The target is an HTH arsR-type domain-containing protein: MNNNVELCQCKEVQDQVVKNIKESIPDEAVVQKLAELFKVFGDGTRLKIIYALLQKELCVCDICEIVEMSQSSVSHQLRLLKTTGLVKYRKEGKTVFYSLDDEHVNSIFSVGLSHIKHKLNI

The starting design is an 85-residue minibinder: HSEEEQEEENEELIDELLFIDEELDSMLREARDIEFELKLKLRKAGPGERKRVRKILRDFEKNVVDPLMAKGDEVLLMIYELQSQ

Computed backbone of the complex, before any changes:
């Protein structure tokens, strides 16, 4: 049995795995868009608003009460969340209701929260 | 004007403001795409270009992105005030 063959196989498998991973890294623009997405999530106030909207479609007044913030502050955060594609709104009568934009936003937040609860043993 | 007529006018005003808000949102998304491309250009810029590209980026944010955000905030506040009446 050739010892060089065994050593080469181990090294060759690692080299191919590394090569495949390098070739599969998303394009730089995609990576930076993903980074920007997580920066939007990286704010405690925005996370509270997202949590509230995960539970129910809400108007601005209800969001303000839940997160204990001024209307101007909540409206500003909702603008930011809307323009980055995390929330949407609809009108019913004279009331505007906000909700999470799609199931991906729900999933990202819910998995993150679940992970943190596990880490904190709660 | 009757109370019912006022409510109908408020609903129509909110519809108009929401249309304006959607137009501002569309403009802001386009501005954010340009801002994003400038940020990518800045990451790739050599030392001789980096200062110039950074100035272009900051000027675009100050003169285009920030005003669009501020106008959108104003429109949402107007909608909120009409909802509270």
């Amino acid at each position: 049995m050739n010892n060089n063959v065994e050593l080469c196989q181990c090294k060759e498998v690692q080299d191919q795995v590394v090569k495949n991973i390098k070739e599969s890294i998303p394009d730089e623009a995609v990576v930076q868009k993903l980074a920007e997405l997580f920066k939007v999530f990286g704010d405690g106030t925005r996370l509270k608003i997202i949590y509230a909207l995960l539970q129910k479609e809400l108007c601005v007044c209800d969001i303000c009460e839940i997160v204990e913030m001024s209307q101007s502050s909540v409206s500003h955060q909702l603008r930011l969340l809307k323009t980055t594609g995390l929330v949407k709104y609809r009108k019913e009568g004279k009331t505007v209701f906000y909700s999470l934009d799609d199931e991906h936003v729900n999933s990202i937040f819910s998995v993150g929260l679940s992970h943190i609860k596990h880490k904190l043993n709660i | 004007h009757s109370e019912e007529e006022q409510e109908e006018e408020n609903e129509e005003l909110i519809d108009e403001l929401l249309f304006i808000d959607e137009e501002l949102d569309s403009m802001l998304r386009e501005a954010r795409d340009i801002e994003f491309e400038l940020k990518l250009k800045l990451r790739k810029a050599g030392p001789g270009e980096r200062k110039r590209v950074r100035k272009i980026l900051r000027d675009f944010e100050k003169n285009v992105v920030d005003p669009l955000m501020a106008k959108g905030d104003e429109v949402l506040l107007m909608i909120y005030e009409l909802q509270s009446q």

The site includes a helical patch at target E28 to E36, another at target Q71 to T83, and a strand-and-loop region at target Y89 to Y98. The binder lays two helices across it, the second reaching target V60. All structures and outcomes here are computed predictions, untested by experiment. Mutations always refer to the binder.

## Step 1: Positions 43 and 72

Problem: Would ordering R43->S/G72->Y give me a better binder?

Solution: No, a far worse one is predicted, with no reliable placement on the target. Serine removes the charge that paired with target E28, and tyrosine may crowd target R79, which glycine only grazed. Either could be responsible.

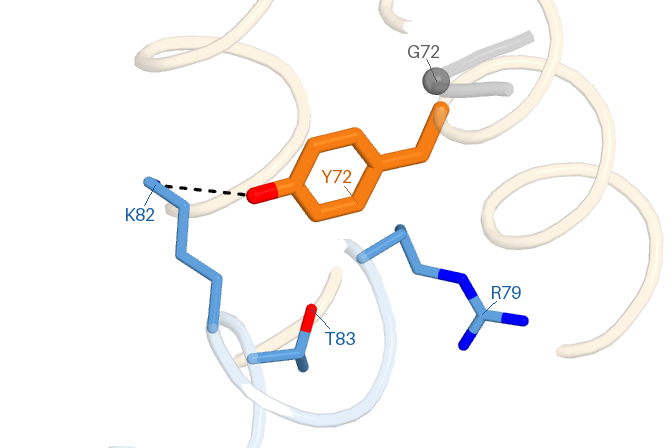
G72->Y near target R79, K82 and T83, with the old side chain gray, the new one orange and target residues blue. Throughout, dashed lines are the polar contacts of just the one model drawn; the discussion ignores those that don't recur across predictions.

## Step 2: Positions 21, 40 and 83

Problem: Does D21->N/L40->K/Q83->L improve on the starting design?

Solution: No, predicted binding declines sharply, and the docking is uncertain. Binder D21 had salt bridges to target R79 and K82, L40 lay against target A29 and Q32, and Q83 against target T95 and V96. Their contributions cannot be separated.

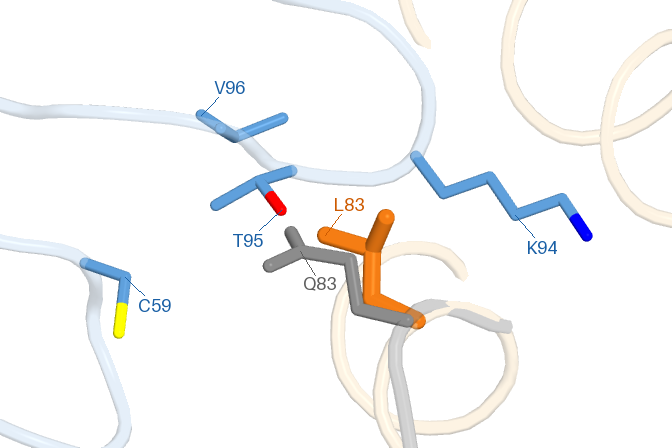
Q83->L beside target K94, T95 and V96.

## Step 3: Positions 15 and 18

Problem: True or false: with D15->Q/L18->F, the design no longer binds as well.

Solution: True, it is predicted to bind far less well. Glutamine gives up the salt bridge to target K91. Phenylalanine keeps leucine's contacts with target K91 and V96 but loses target Y89, perhaps because a rigid ring fits these strands poorly.

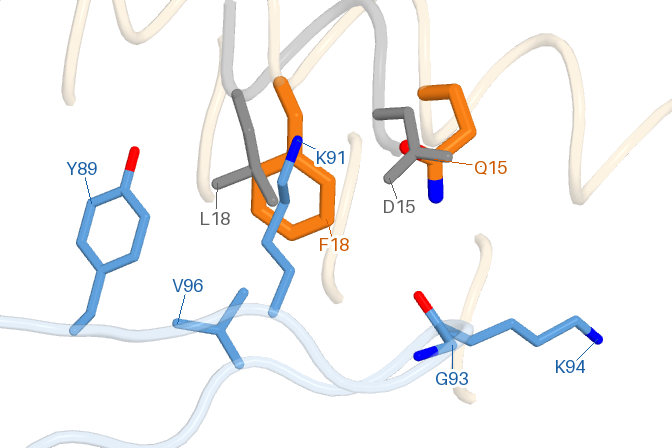
L18->F and D15->Q beside target Y89, K91 and V96.

## Step 4: Positions 14, 32 and 80

Problem: Could I14->E/R32->L/Y80->Q weaken the interaction?

Solution: Yes, it is expected to. Glutamate pairs with target K91, leucine meets target T83, and glutamine hydrogen-bonds to target S75. However, binder positions 11, 14 and 15 lose packing around target K91 to K94. The new polar bonds, competing with water, may not repay that loss.

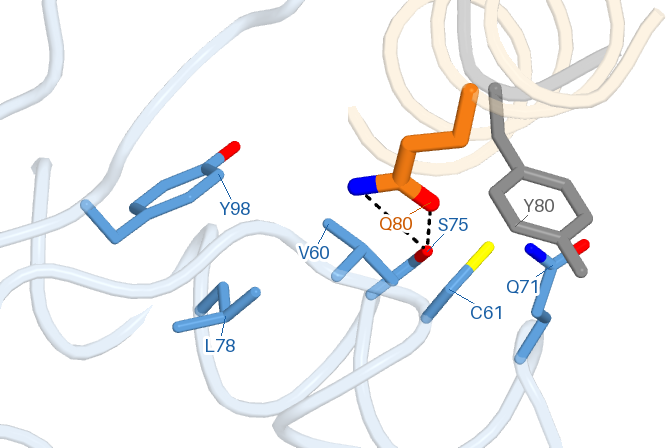
Y80->Q near target V60, Q71 and S75.

## Step 5: Positions 25 and 80

Problem: How does D25->T/Y80->L change affinity?

Solution: It raises predicted affinity, giving a new best design so far. Threonine trades salt bridges to target R79 and K82 for a hydrogen bond to the latter. Leucine still touches target V60 and Q71, while binder R29 and M69 gain packing. The pair may let the helices settle better.

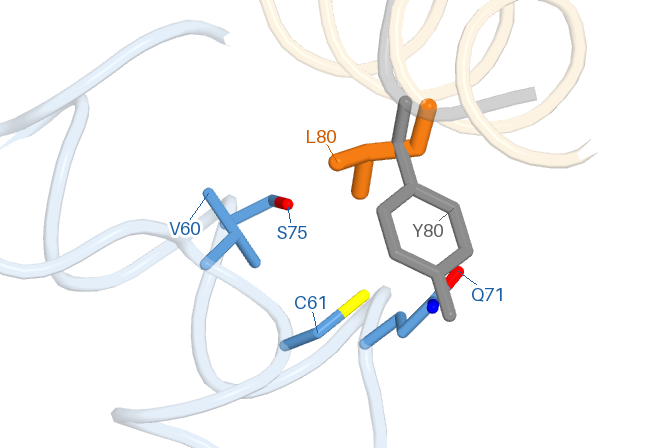
Y80->L near target V60, C61 and Q71.

## Step 6: Positions 22, 43 and 83

Problem: Is E22->R/R43->F/Q83->M enhancing, neutral or detrimental for affinity?

Solution: Strongly detrimental, by prediction. Position 22 loses its salt bridge to target K82, position 43 its bridge to target E28, and position 83 its hydrogen bonds to target K94 and V96. Phenylalanine and methionine still touch the target, but nonpolar contact seems a poor substitute.

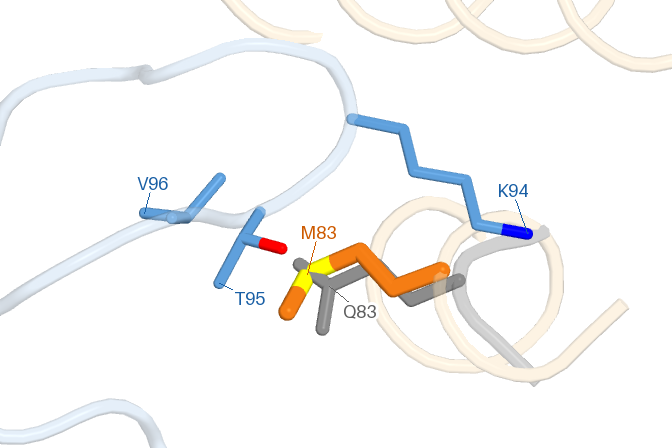
Q83->M beside target K94, T95 and V96.

## Step 7: Positions 21 and 29

Problem: Would D21->N/R29->Q give me a better binder than I have now?

Solution: No, a much worse one is predicted, and no dependable complex emerges. Asparagine lacks the charge that engaged target R79 and K82, while binder R29 had bonded to the backbone of target K82 and T83. The echo of step 2 casts suspicion on D21->N without isolating it.

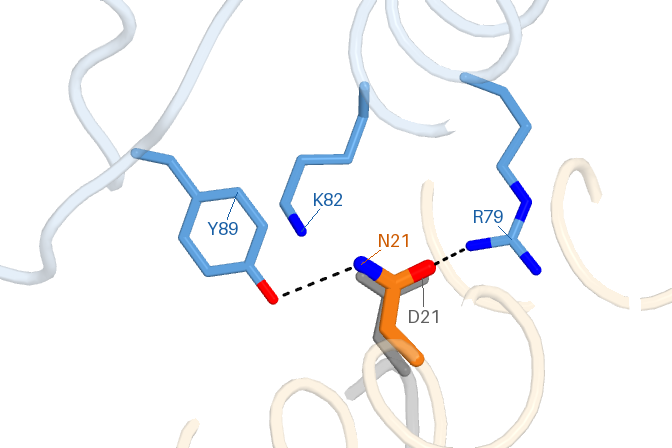
D21->N near target R79, K82 and Y89.

## Step 8: Positions 2, 27 and 32

Problem: Compared with the best design so far, does S2->T/M27->R/R32->K improve binding?

Solution: Yes, predicted binding improves, and all three mutations are kept. Their own contacts do not explain it: positions 2 and 27 make none that last, and lysine only brushes target T83. Elsewhere, binder G72 and D73 gain polar contacts with target R79, while binder D21 loses its bridge to target K82.

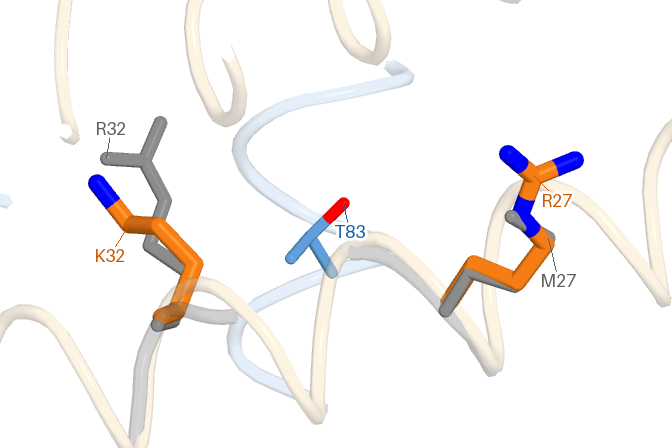
R32->K and M27->R, shown with target T83.

## Step 9: Positions 39, 40 and 73

Problem: True or false: K39->F/L40->Y/D73->E binds less well than the best design so far.

Solution: True, as modelled. Phenylalanine forfeits the salt bridge to target E36, and tyrosine shifts from target A29 and Q32 to target E28. Glutamate holds target H76 but loses the bridge to target R79, so keeping a charge need not keep its pairing.

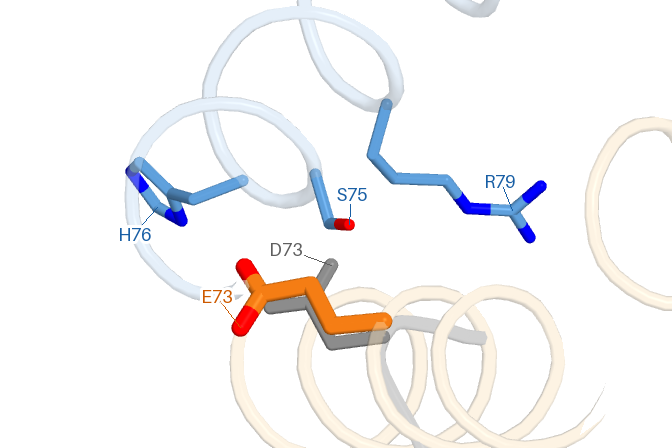
D73->E near target S75, H76 and R79.

## Step 10: Positions 44 and 73

Problem: Could K44->N/D73->S weaken the interaction?

Solution: Yes, the prediction is weaker. Position 44 has no lasting target contact either way. Aspartate had bonded to target H76 and R79, which the shorter serine scarcely reaches here. That may explain the decline in this particular combination, though an indirect effect of K44->N remains possible.

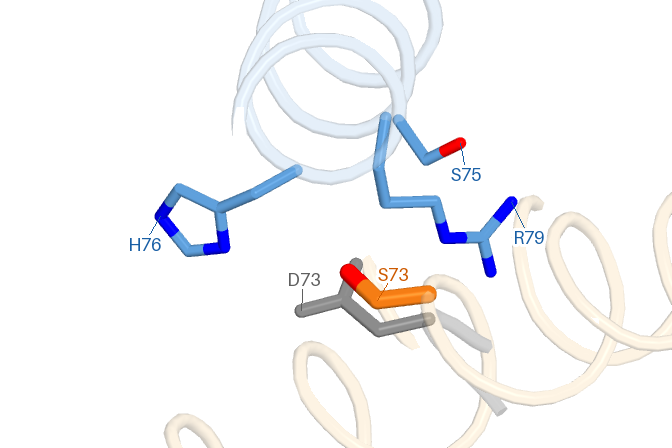
D73->S near target S75, H76 and R79.

## Step 11: Positions 29 and 72

Problem: How does R29->A/G72->A change affinity?

Solution: It greatly lowers predicted affinity, leaving the binder's position unresolved. Alanine's side chain cannot replace arginine's hydrogen bonds to the backbone of target K82 and T83. Binder G72 had bonded to target R79 through its own backbone, so even a methyl group might intrude there.

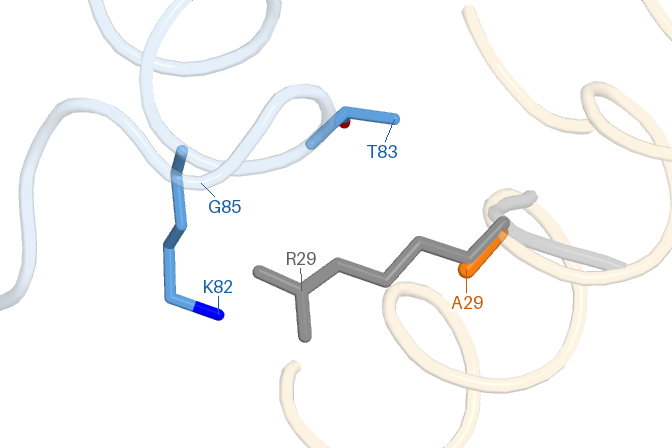
R29->A, laid onto the earlier design's pose, near target K82, T83 and G85.

## Step 12: Positions 11, 73 and 80

Problem: Classify E11->S/D73->S/L80->A: enhancing, neutral or detrimental?

Solution: Enhancing, by prediction, and all three carry forward. Binder S11 hydrogen-bonds to target K91, alanine still touches target V60, and binder D21 regains its bridge to target K82. Unlike in step 10, binder S73 hydrogen-bonds to target H76 and rests against target R79. Shrinking several side chains together may allow a closer fit.

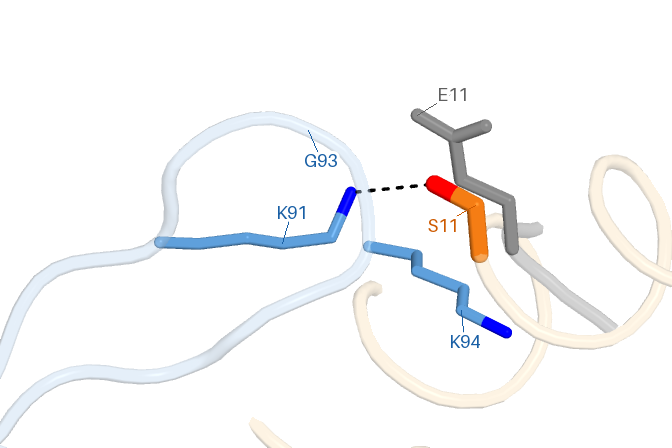
E11->S beside target K91, G93 and K94.

## Step 13: Positions 11, 14 and 80

Problem: Would ordering S11->P/I14->L/A80->K get me a better binder?

Solution: No, a far worse one is expected. Proline loses the hydrogen bond to target K91 and may distort the helix, while leucine keeps isoleucine's partners. Lysine reaches target C61 and Q71, but binder S84 loses its hydrogen bond to the latter.

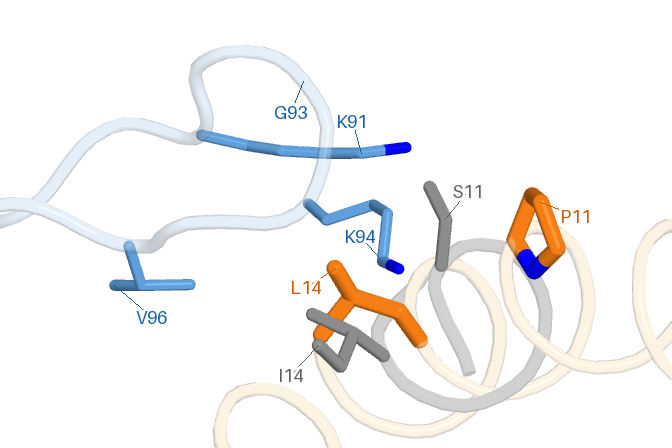
I14->L and S11->P near target K91 and K94.

## Step 14: Positions 36 and 72

Problem: Does the F36->Y/G72->F version have improved binding?

Solution: No, computed binding declines steeply. Binder F36 nestled among target A29, Q32, K33 and E36, whereas tyrosine retains only target Q32. The new ring at 72 touches target R79 and K82, but the backbone hydrogen bond is gone. Added bulk at either position could disturb the fit.

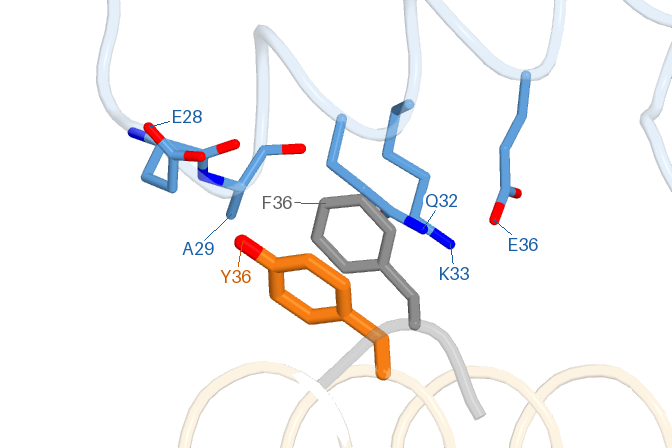
F36->Y near target A29, Q32, K33 and E36.

## Step 15: Positions 25 and 84

Problem: True or false: with T25->Y/S84->A, the binder holds the target less well.

Solution: True, according to the prediction. Tyrosine leans on target K82 without threonine's hydrogen bonds to target R79 and K82, and alanine lacks the hydroxyl that bonded to target Q71. Binder R29 and D33 lose contacts too, suggesting the disturbance spreads.

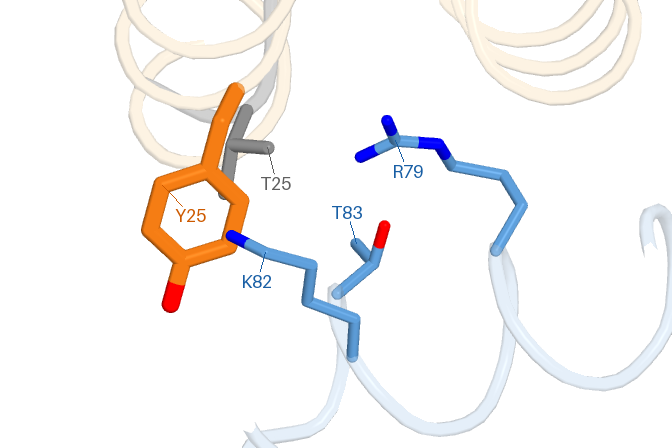
T25->Y near target R79, K82 and T83.

## Step 16: Positions 11, 18 and 40

Problem: Could S11->K/L18->Q/L40->I weaken the interaction?

Solution: Yes, it is predicted to weaken it greatly. Lysine loses the hydrogen bond to target K91 and brings positive charge to an already positive patch. Glutamine loses target V96 and isoleucine loses target A29, so reduced nonpolar packing may also contribute.

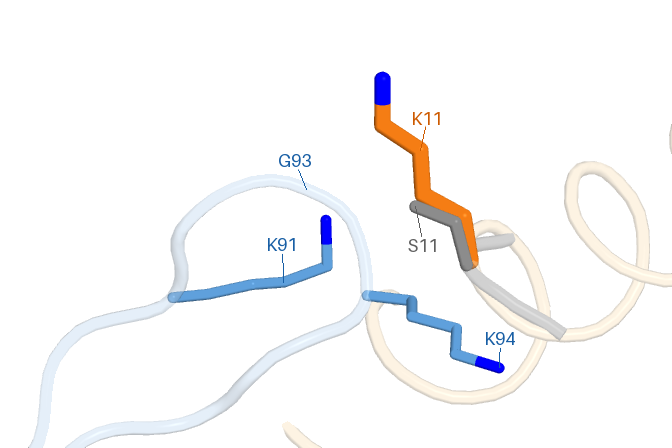
S11->K beside target K91, G93 and K94.

## What this target wants

The best design overall comes from step 12 and is predicted to be far better than the start. It carries S2->T/E11->S/D25->T/M27->R/R32->K/D73->S/Y80->A.

Its sequence is: HTEEEQEEENSELIDELLFIDEELTSRLREAKDIEFELKLKLRKAGPGERKRVRKILRDFEKNVVDPLMAKGSEVLLMIAELQSQ

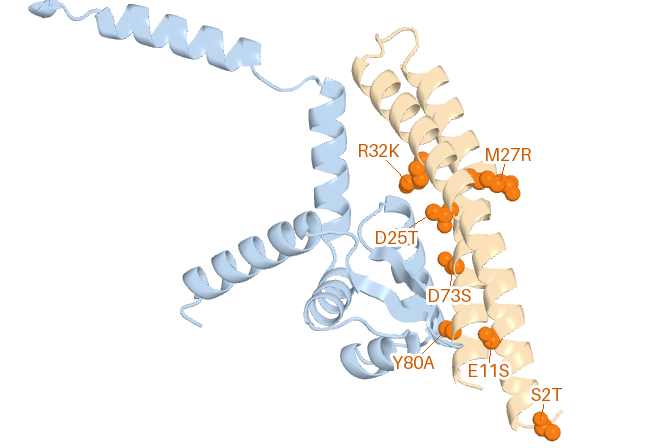
The final complex, with the target pale blue, the binder pale orange and side chains that differ from the start as orange spheres.

Every step combines mutations, so preferences at single positions are inferences. On the first helix, the predictions favor complementary charges: binder D15, D21 and D33 meet target K91, R79/K82 and K33 respectively, while binder K39 and R43 meet target E36 and E28. Nonpolar binder I14 and L18 cover the target's strand region, F36 and L40 cover the patch around target A29, and binder R29 bonds to the target backbone.

They also favor small side chains at several contact points: hydroxyls at binder 11, 25, 73 and 84, glycine at 72 against target R79, and alanine at 80 against target V60. Serine at 73 depends on context, appearing in both a gain and a loss. Binder M69, L76 and L77 supply packing along the second helix, and Q83 bonds to the backbone of target V96.

The predictions disfavor combinations that neutralize binder D21 or R43, replace R29, enlarge G72, reshape L18, F36 or L40, put proline or lysine at 11, or put a long polar side chain at 80.